# Recognition of a bacterial PIN domain by a nanobody

The surface covered by the nanobody was a largely helical patch on its target, a bacterial PIN domain-containing protein. One stretch of the target chain supplied a tryptophan, leucines and several acidic residues, while a later stretch mixed aliphatic side chains with arginine, glutamine and threonine. All structures and binding effects described here were predicted by computation, and none was measured at the bench.

Target sequence: MPGSVSGPAVLDASAVLAWLRAEPGAEVVETYLDAAVLSAVNLSEVYQKLAQRGVDADRTLRQLRTLGIRAEPVTAADAVTAATLWPATRAAGLSLGDRCCLALATRLDGPAITADTAWTALDVGVTVVPIR

Starting nanobody (VHH): QVQLQESGGGLVQAGGSLRLSCAASGRDFSRYNMGWFRQAPGKEREFVAAVLRSGGLTYYADSVKGRFTISRDNAKNTVFLQMNSLKPEDTAVYYCAGLKANLNIDRPEEYEYWGKGTQVTVSS

Predicted structure:
């Protein structure tokens, strides 16, 4: 039901990082930031990437929360959904974190927002929005 | 390069209002997040408010939430700060600044371009 997707946008780590760094596609991410969510696994990835570059990751994540971007836990059901996504996503090299993002999008009935264009060719049962 | 010029400062009684404007000249205004900072005598420059380049997302320092509203008009290359319910502690020179990144929007050392400032004085 294309025009009736009502769930929040689910950002993967690549989309959040592109926005934070003002990379190409950041302006697309901005259109989805109101009430956006990310999986706790993708939160971990964002934190790690920021810390690796010497960025104050704790401060940055607080700013994301102030914007209304919230982290969602990975439920046991999400974990199973992520596992069921493996056959459709293996050849494109999607990580467990990527599949957790897709599982969350499935549970919340919202689009998955990513900088990874490989997702757009996959039959994963959710709307994928590439930012570039 | 962006050049910034603030206006609208002045003397106002406590409880009053002022509206600051920041005119930007140069190319690429629409690609910058815009912030307002202020500096009282003897104090460090502190964050007041910021508005992202899209114009839809805003940040405020806790001390001004509910009293100040930041906005921007990309067609006119202008950013505004509406200041209501002013208090003597709001007395400061107010600076407009520009930043491309979305990291650390409340840190003055991250901002690339700065205006010359406009004085706001709130009397009791």
């Amino acid at each position: 039901m294309p025009g009736s997707v009502s769930g929040p946008a689910v950002l993967d780590a690549s989309a959040v990082l592109a926005w934070l760094r003002a990379e190409p596609g950041a302006e697309v991410v901005e259109t989805y930031l109101d009430a956006a969510v990310l999986s706790a696994v993708n939160l971990s990835e964002v934190y790690q990437k920021l810390a690796q570059r010497g960025v104050d990751a704790d401060r940055t994540l607080r700013q994301l929360r102030t914007l209304g971007i919230r982290a969602e836990p990975v439920t046991a059901a999400d974990a199973v959904t992520a596992a069921t996504l493996w056959p459709a996503t293996r050849a494109a090299g999607l990580s467990l974190g990527d599949r957790c993002c897709l599982a969350l999008a499935t549970r919340l009935d919202g689009p998955a927002i990513t900088a990874d264009t490989a997702w757009t060719a996959l039959d994963v049962g959710v709307t994928v929005v590439p930012i570039r | 390069q962006v050049q910034l010029q603030e206006s609208g400062g002045g003397l106002v009684q406590a409880g009053g209002s002022l509206r600051l404007s920041c005119a930007a000249s140069g190319r690429d205004f629409s690609r910058y997040n815009m912030g307002w900072f202020r500096q009282a005598p003897g104090k460090e420059r502190e964050f007041v408010a910021a508005v992202l380049r899209s114009g839809g997302l805003t940040y405020y320092a806790d001390s001004v939430k509910g009293r100040f509203t930041i906005s921007r008009d990309n067609a006119k290359n202008t950013v505004f700060l509406q200041m209501n319910s002013l208090k003597p502690e709001d007395t400061a020179v107010y600076y407009c600044a520009g930043l491309k990144a979305n990291l650390n929007i409340d840190r003055p050392e991250e901002y690339e371009y700065w205006g010359k400032g406009t004085q706001v004085t709130v009397s009791s």

Numbering is sequential along each chain and follows no antibody scheme. Each trial mutated the best design so far, called the baseline, and was judged against it.

## 1. Leu99Ser

Leu99 lay in the binder's CDR3. Its contacts were unknown, because the starting design could not be placed reliably on the target. The mutation to serine was favored by the calculation and became the baseline. Ser99 made no consistent contact with the target, so the benefit was probably indirect, perhaps through the way a smaller, polar residue let the loop settle.

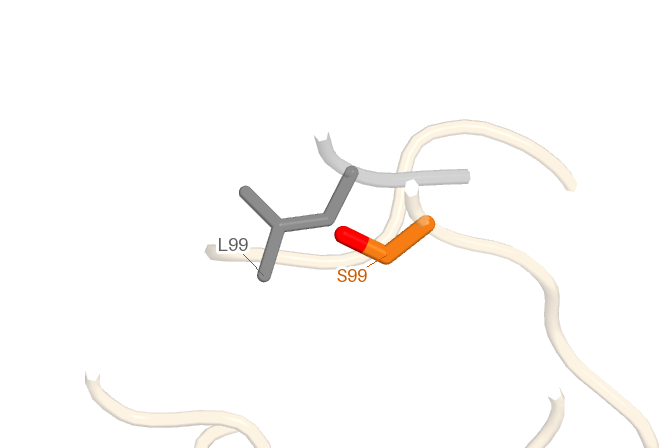
Leu99Ser is shown with the old side chain in gray and the new one in orange, with no target residue (blue in the close-ups) near enough to be drawn. Each close-up shows one of several predicted models, with close polar atoms joined by dashes; only those that persist from model to model count as bonds in the text.

## 2. Arg53Gly and Leu103Tyr

Two binder loops were mutated together. Arg53 in CDR2, changed to glycine, had rested against target Glu30 and formed a salt bridge with it. Leu103 in CDR3, changed to tyrosine, had nestled among target Leu20, Val55 and Thr60. The pair was strongly disfavored by the calculation, and no dependable binding mode emerged. Glycine removed a complementary charge, and tyrosine may have crowded a site suited to leucine, but the two effects could not be separated.

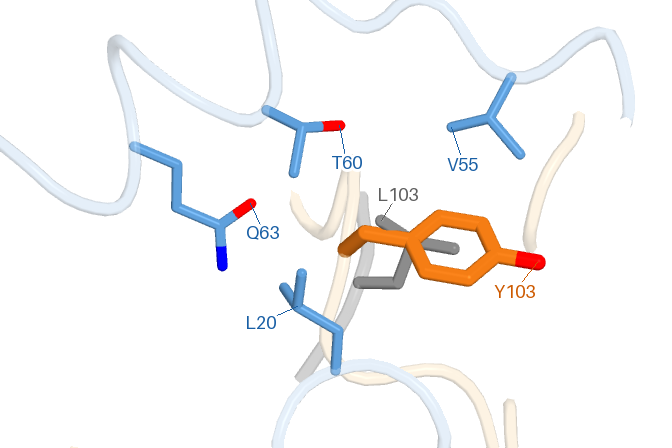
Leu103Tyr is shown with target Leu20, Val55, Thr60 and Gln63.

## 3. Asn104Leu

Leucine replaced the binder's Asn104, a CDR3 residue that only grazed target Arg59 and Gln63. The calculation disfavored this mutation by a wide margin and left the nanobody's position uncertain. Such light contacts did not explain so large an effect, although a hydrocarbon side chain may have been a poor neighbor for these polar groups.

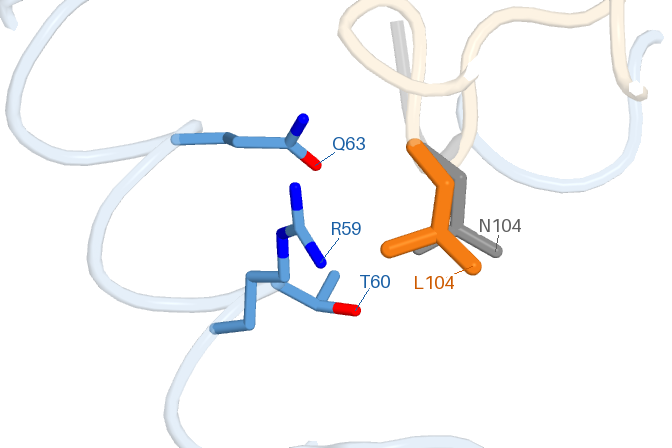
Asn104Leu appears beside target Arg59, Thr60 and Gln63.

## 4. Arg53Trp

The binder's Arg53, ion-paired with target Glu30, was next changed on its own, to tryptophan. This variant was heavily disfavored, and its complex was poorly defined. Tryptophan offers ample packing surface but no positive charge, which suggested that bulk could not substitute for the salt bridge.

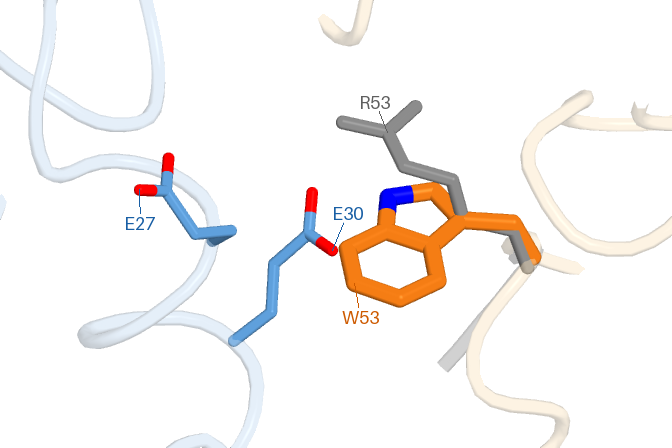
Arg53Trp is overlaid on the baseline pose, with target Glu27 and Glu30.

## 5. Ile105Thr

In the binder's CDR3, Ile105 leaned on target Gln63. Threonine in its place was strongly disfavored by the calculation, with no trustworthy arrangement of the two chains. Both residues branch at the beta carbon, but threonine is smaller and carries a hydroxyl. The loss of nonpolar surface probably mattered, either against the glutamine or within the loop.

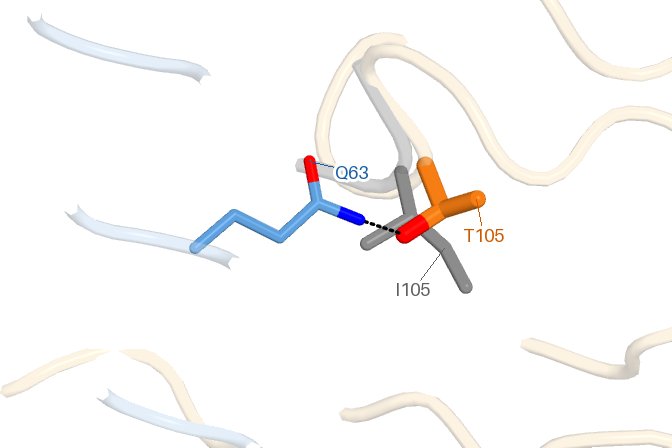
Ile105Thr is shown next to target Gln63.

## 6. Arg107Pro

Arg107 of the binder's CDR3, which held its positive charge near that of target Arg59, was mutated to proline. The calculation sharply disfavored the change and gave no reliable pose. Removing a like charge would ordinarily be expected to help, so this contact did not account for the result. Proline restricts the backbone and lacks an amide hydrogen, and it may have distorted the loop.

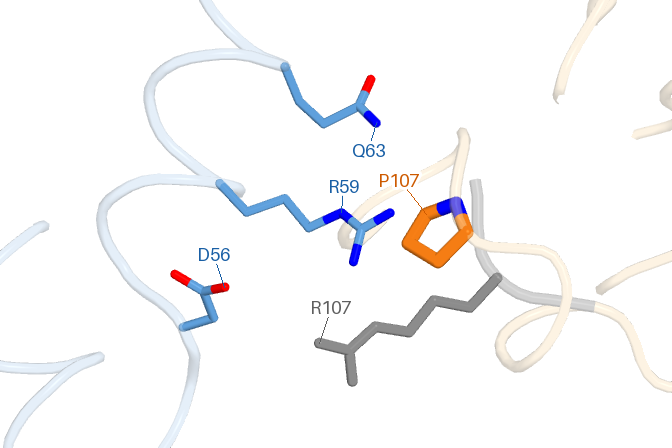
Arg107Pro appears with target Asp56, Arg59 and Gln63.

## 7. Leu57Lys and Asp106Glu

Lysine replaced Leu57 in the binder's CDR2, and glutamate replaced Asp106 in CDR3. The leucine had lain against target Leu33, while the aspartate had formed a salt bridge with target Arg59. Together the mutations were strongly disfavored, and the interface could no longer be assigned. Putting a charge into a leucine contact was chemically more drastic than lengthening an acid, but this trial alone could not apportion the loss.

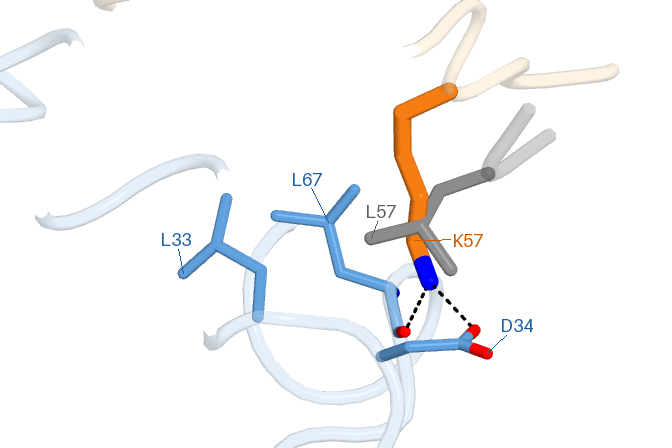
Leu57Lys is shown with target Leu33, Asp34 and Leu67.

## 8. Asn102Leu

Asn102 in the binder's CDR3 touched target Trp19 and hydrogen bonded to its backbone. Its mutation to leucine was heavily disfavored by the calculation, so the baseline still carried only Leu99Ser. The variant had no credible pose. Leucine is close to asparagine in size, but its side chain cannot hydrogen bond, and it presumably added too little packing to compensate.

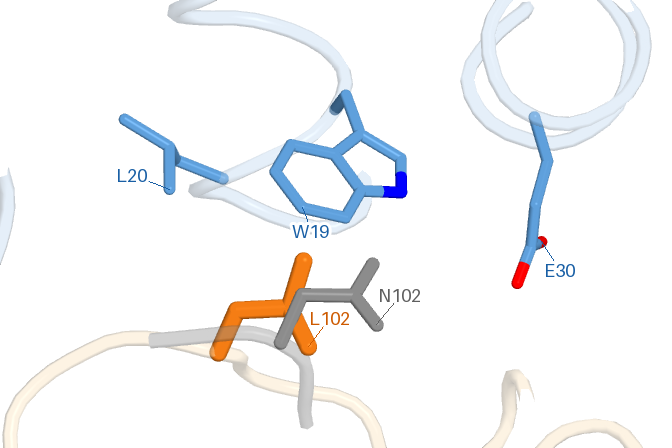
Asn102Leu appears beside target Trp19, Leu20 and Glu30.

## 9. Asn33Ile

Isoleucine was substituted for Asn33 in the binder's CDR1, a residue with no persistent target contact. The calculation favored this mutation, and it joined Ser99 in the baseline.

Ile33 had no regular partner on the target either, but contacts shifted elsewhere. Binder Leu52 now packed against target Glu30, and binder Arg53 gained a backbone hydrogen bond with that same glutamate. Binder Asn104 formed a hydrogen bond to target Arg59, while binder Tyr59 lost its contact with target Gln63. The isoleucine may have acted within the nanobody, adjusting how the neighboring loops were presented.

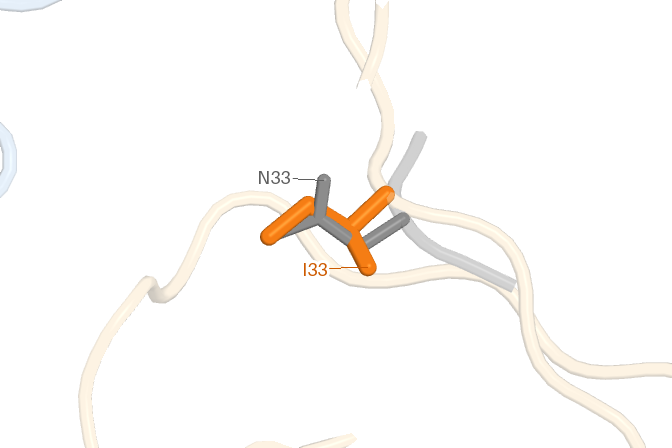
Asn33Ile is shown with no target residue close enough to be drawn.

## 10. Arg53Trp

Tryptophan was tried again at binder position 53, where arginine now engaged target Glu30 through packing, a salt bridge and a backbone hydrogen bond. Once more it was strongly disfavored, and the nanobody's placement became doubtful. The same result in a second background strengthened the inference that this acidic site called for a positive partner.

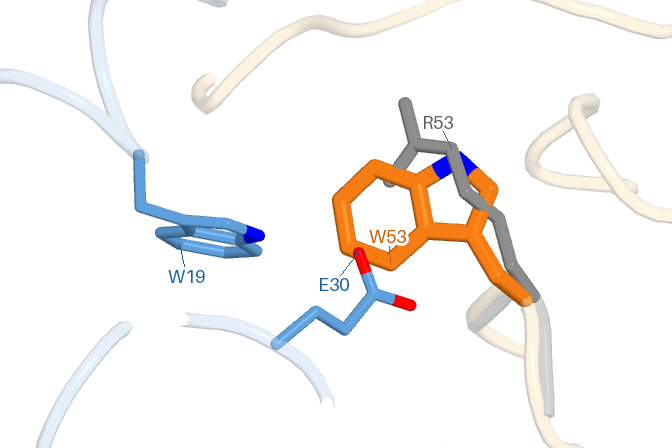
Arg53Trp is superimposed on the baseline pose, with target Trp19 and Glu30.

## 11. Asn104Leu

The mutation of binder Asn104 to leucine was also repeated. In this baseline the asparagine hydrogen bonded to target Arg59 and had a backbone hydrogen bond with target Gln63. By a large margin, the calculation disfavored leucine, and no clear interface remained. Loss of the polar side chain was a plausible cause. Leucine had fared badly even before the bond to Arg59 appeared, however, so the asparagine may also have supported the loop's shape.

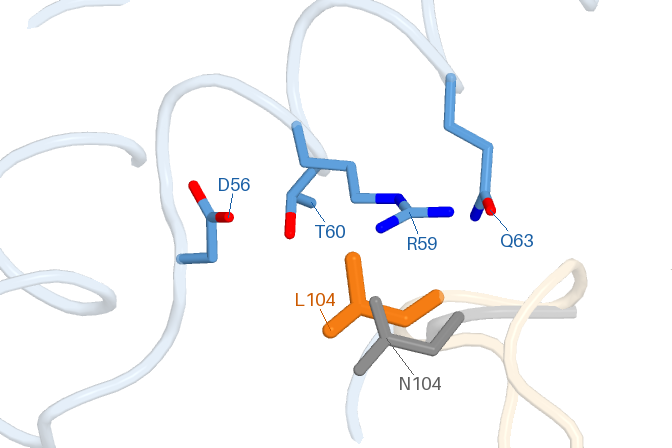
Asn104Leu appears with target Asp56, Arg59, Thr60 and Gln63.

## 12. Leu103Gly

The binder's Leu103, still seated against target Leu20, Val55 and Thr60, was reduced to glycine. The mutation was severely disfavored by the calculation, which could not settle on a complex. Glycine probably left this mostly nonpolar patch uncovered while also making CDR3 more flexible.

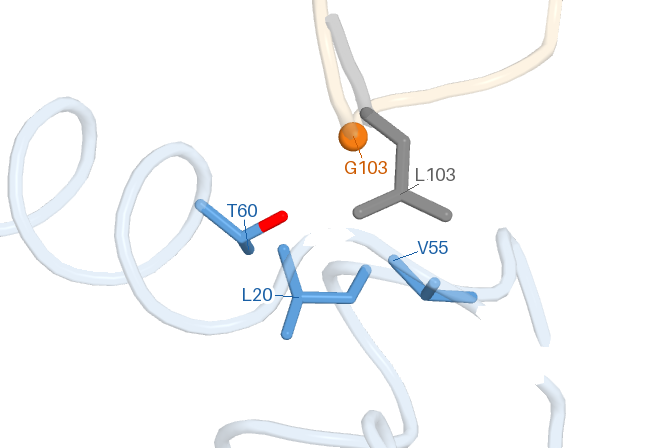
Leu103Gly is shown against target Leu20, Val55 and Thr60.

## 13. Asn102Trp and Asp106Glu

Within the binder's CDR3, Asn102 became tryptophan and Asp106 became glutamate. The asparagine had touched target Trp19 and Leu20, hydrogen bonded to the Trp19 backbone and made a backbone hydrogen bond with target Gln63. The aspartate had been paired with target Arg59. The combination was strongly favored by the calculation, and both mutations entered the baseline.

Trp102 spread across target Trp19, Leu20, Gln63 and Leu67, with a hydrogen bond to Gln63 and a main-chain to main-chain bond with Leu20. Glu106 kept the salt bridge to target Arg59. Elsewhere, target Glu27 gained a salt bridge from binder Arg31 and packing from binder Arg53, and binder Tyr59 returned to target Gln63. In exchange, binder Leu52 left target Leu67, binder Leu103 left target Thr60, and binder Asn104 lost its hydrogen bond to target Arg59.

The indole plausibly suited this mixed surface because it combines a broad nonpolar face with a hydrogen bond donor, which the leucine of trial 8 could not do. The longer acid may also have contributed, and neither mutation was tested alone. Its acceptance here did suggest that Leu57Lys had been the larger liability in trial 7.

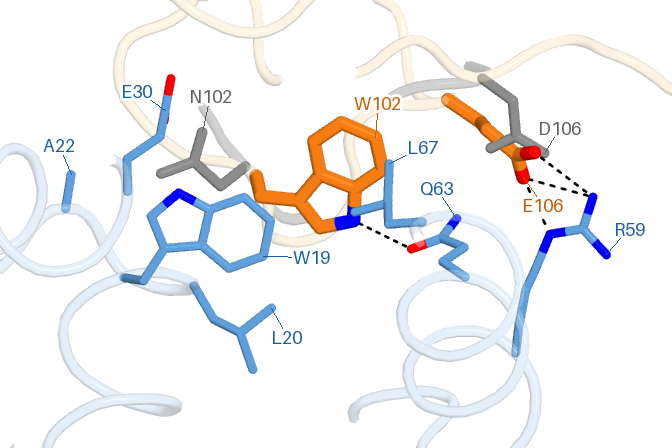
Asn102Trp and Asp106Glu are shown with target Trp19, Leu20, Ala22, Glu30, Arg59, Gln63 and Leu67.

## 14. Arg53Asn

Asparagine replaced binder Arg53, which now lay against target Glu27 and Glu30 and retained its salt bridge and backbone hydrogen bond with the latter. The calculation heavily disfavored the variant, whose orientation on the target was uncertain. A short, neutral amide apparently could not stand in for the reach and charge of arginine.

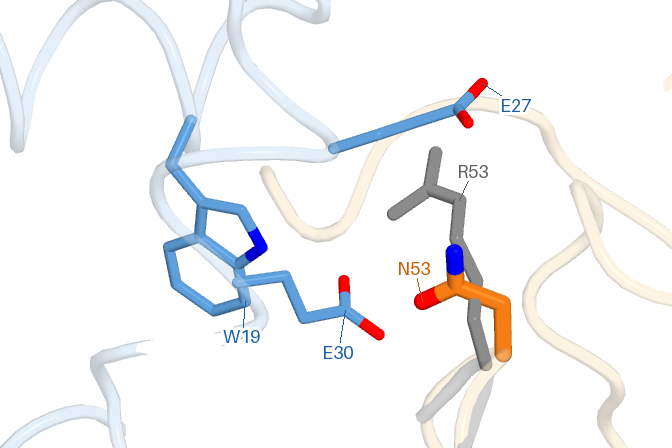
Arg53Asn is overlaid on the baseline pose, with target Trp19, Glu27 and Glu30.

## 15. Arg53His

The same binder arginine, with the same contacts to target Glu27 and Glu30, was changed to histidine. This too was strongly disfavored and yielded no convincing complex. Histidine is shorter and mostly uncharged at neutral pH, so it probably could not maintain the ion pair.

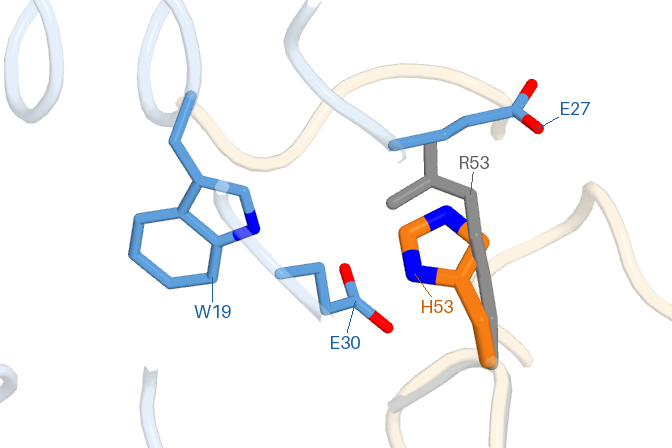
Arg53His is superimposed on the baseline pose, with target Trp19, Glu27 and Glu30.

## The resulting design and the target's preferences

The best design overall arose in trial 13 and carried Asn33Ile, Leu99Ser, Asn102Trp and Asp106Glu. It was strongly favored by the calculation over the starting nanobody, and its interface was predicted with confidence.

Final sequence: QVQLQESGGGLVQAGGSLRLSCAASGRDFSRYIMGWFRQAPGKEREFVAAVLRSGGLTYYADSVKGRFTISRDNAKNTVFLQMNSLKPEDTAVYYCAGSKAWLNIERPEEYEYWGKGTQVTVSS

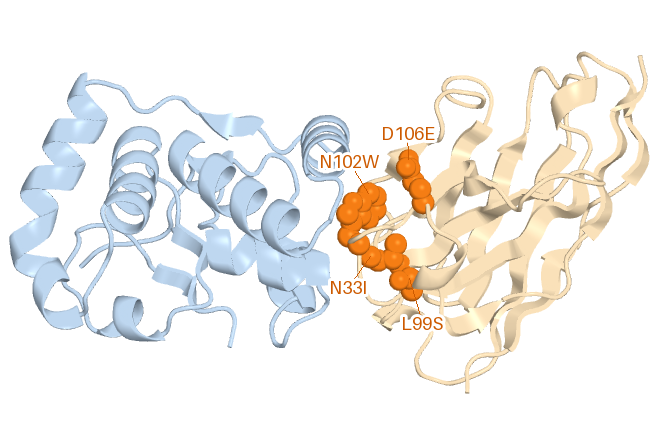
The whole final complex is shown with the target in pale blue, the binder in pale orange and the side chains that differ from the start as orange spheres.

The predictions favored a binder that covered the nonpolar surface around target Trp19 and Leu20, using a large aromatic residue at binder position 102 and a leucine at 103 that extended to target Val55. Both formed main-chain hydrogen bonds with target Leu20. The binder's CDR2 widened the packed area, with Leu52 on target Trp19 and Glu30, Leu57 on target Leu33 and Asp34, and Tyr59 on target Gln63 and Thr66.

Complementary charges completed the modelled interface: binder Arg31 faced target Glu27, binder Arg53 faced target Glu30, and an acid at binder position 106 faced target Arg59. Binder Ser99 and Ile33 were preferred even without steady target contact.

The predictions argued most consistently against replacing binder Arg53 with a neutral residue, whether aromatic or polar. In CDR3, they also disfavored leucine at 102 or 104, glycine at 103, threonine at 105 and proline at 107. Lysine at binder position 57 and tyrosine at 103 remained suspect, though each was tried only alongside another mutation.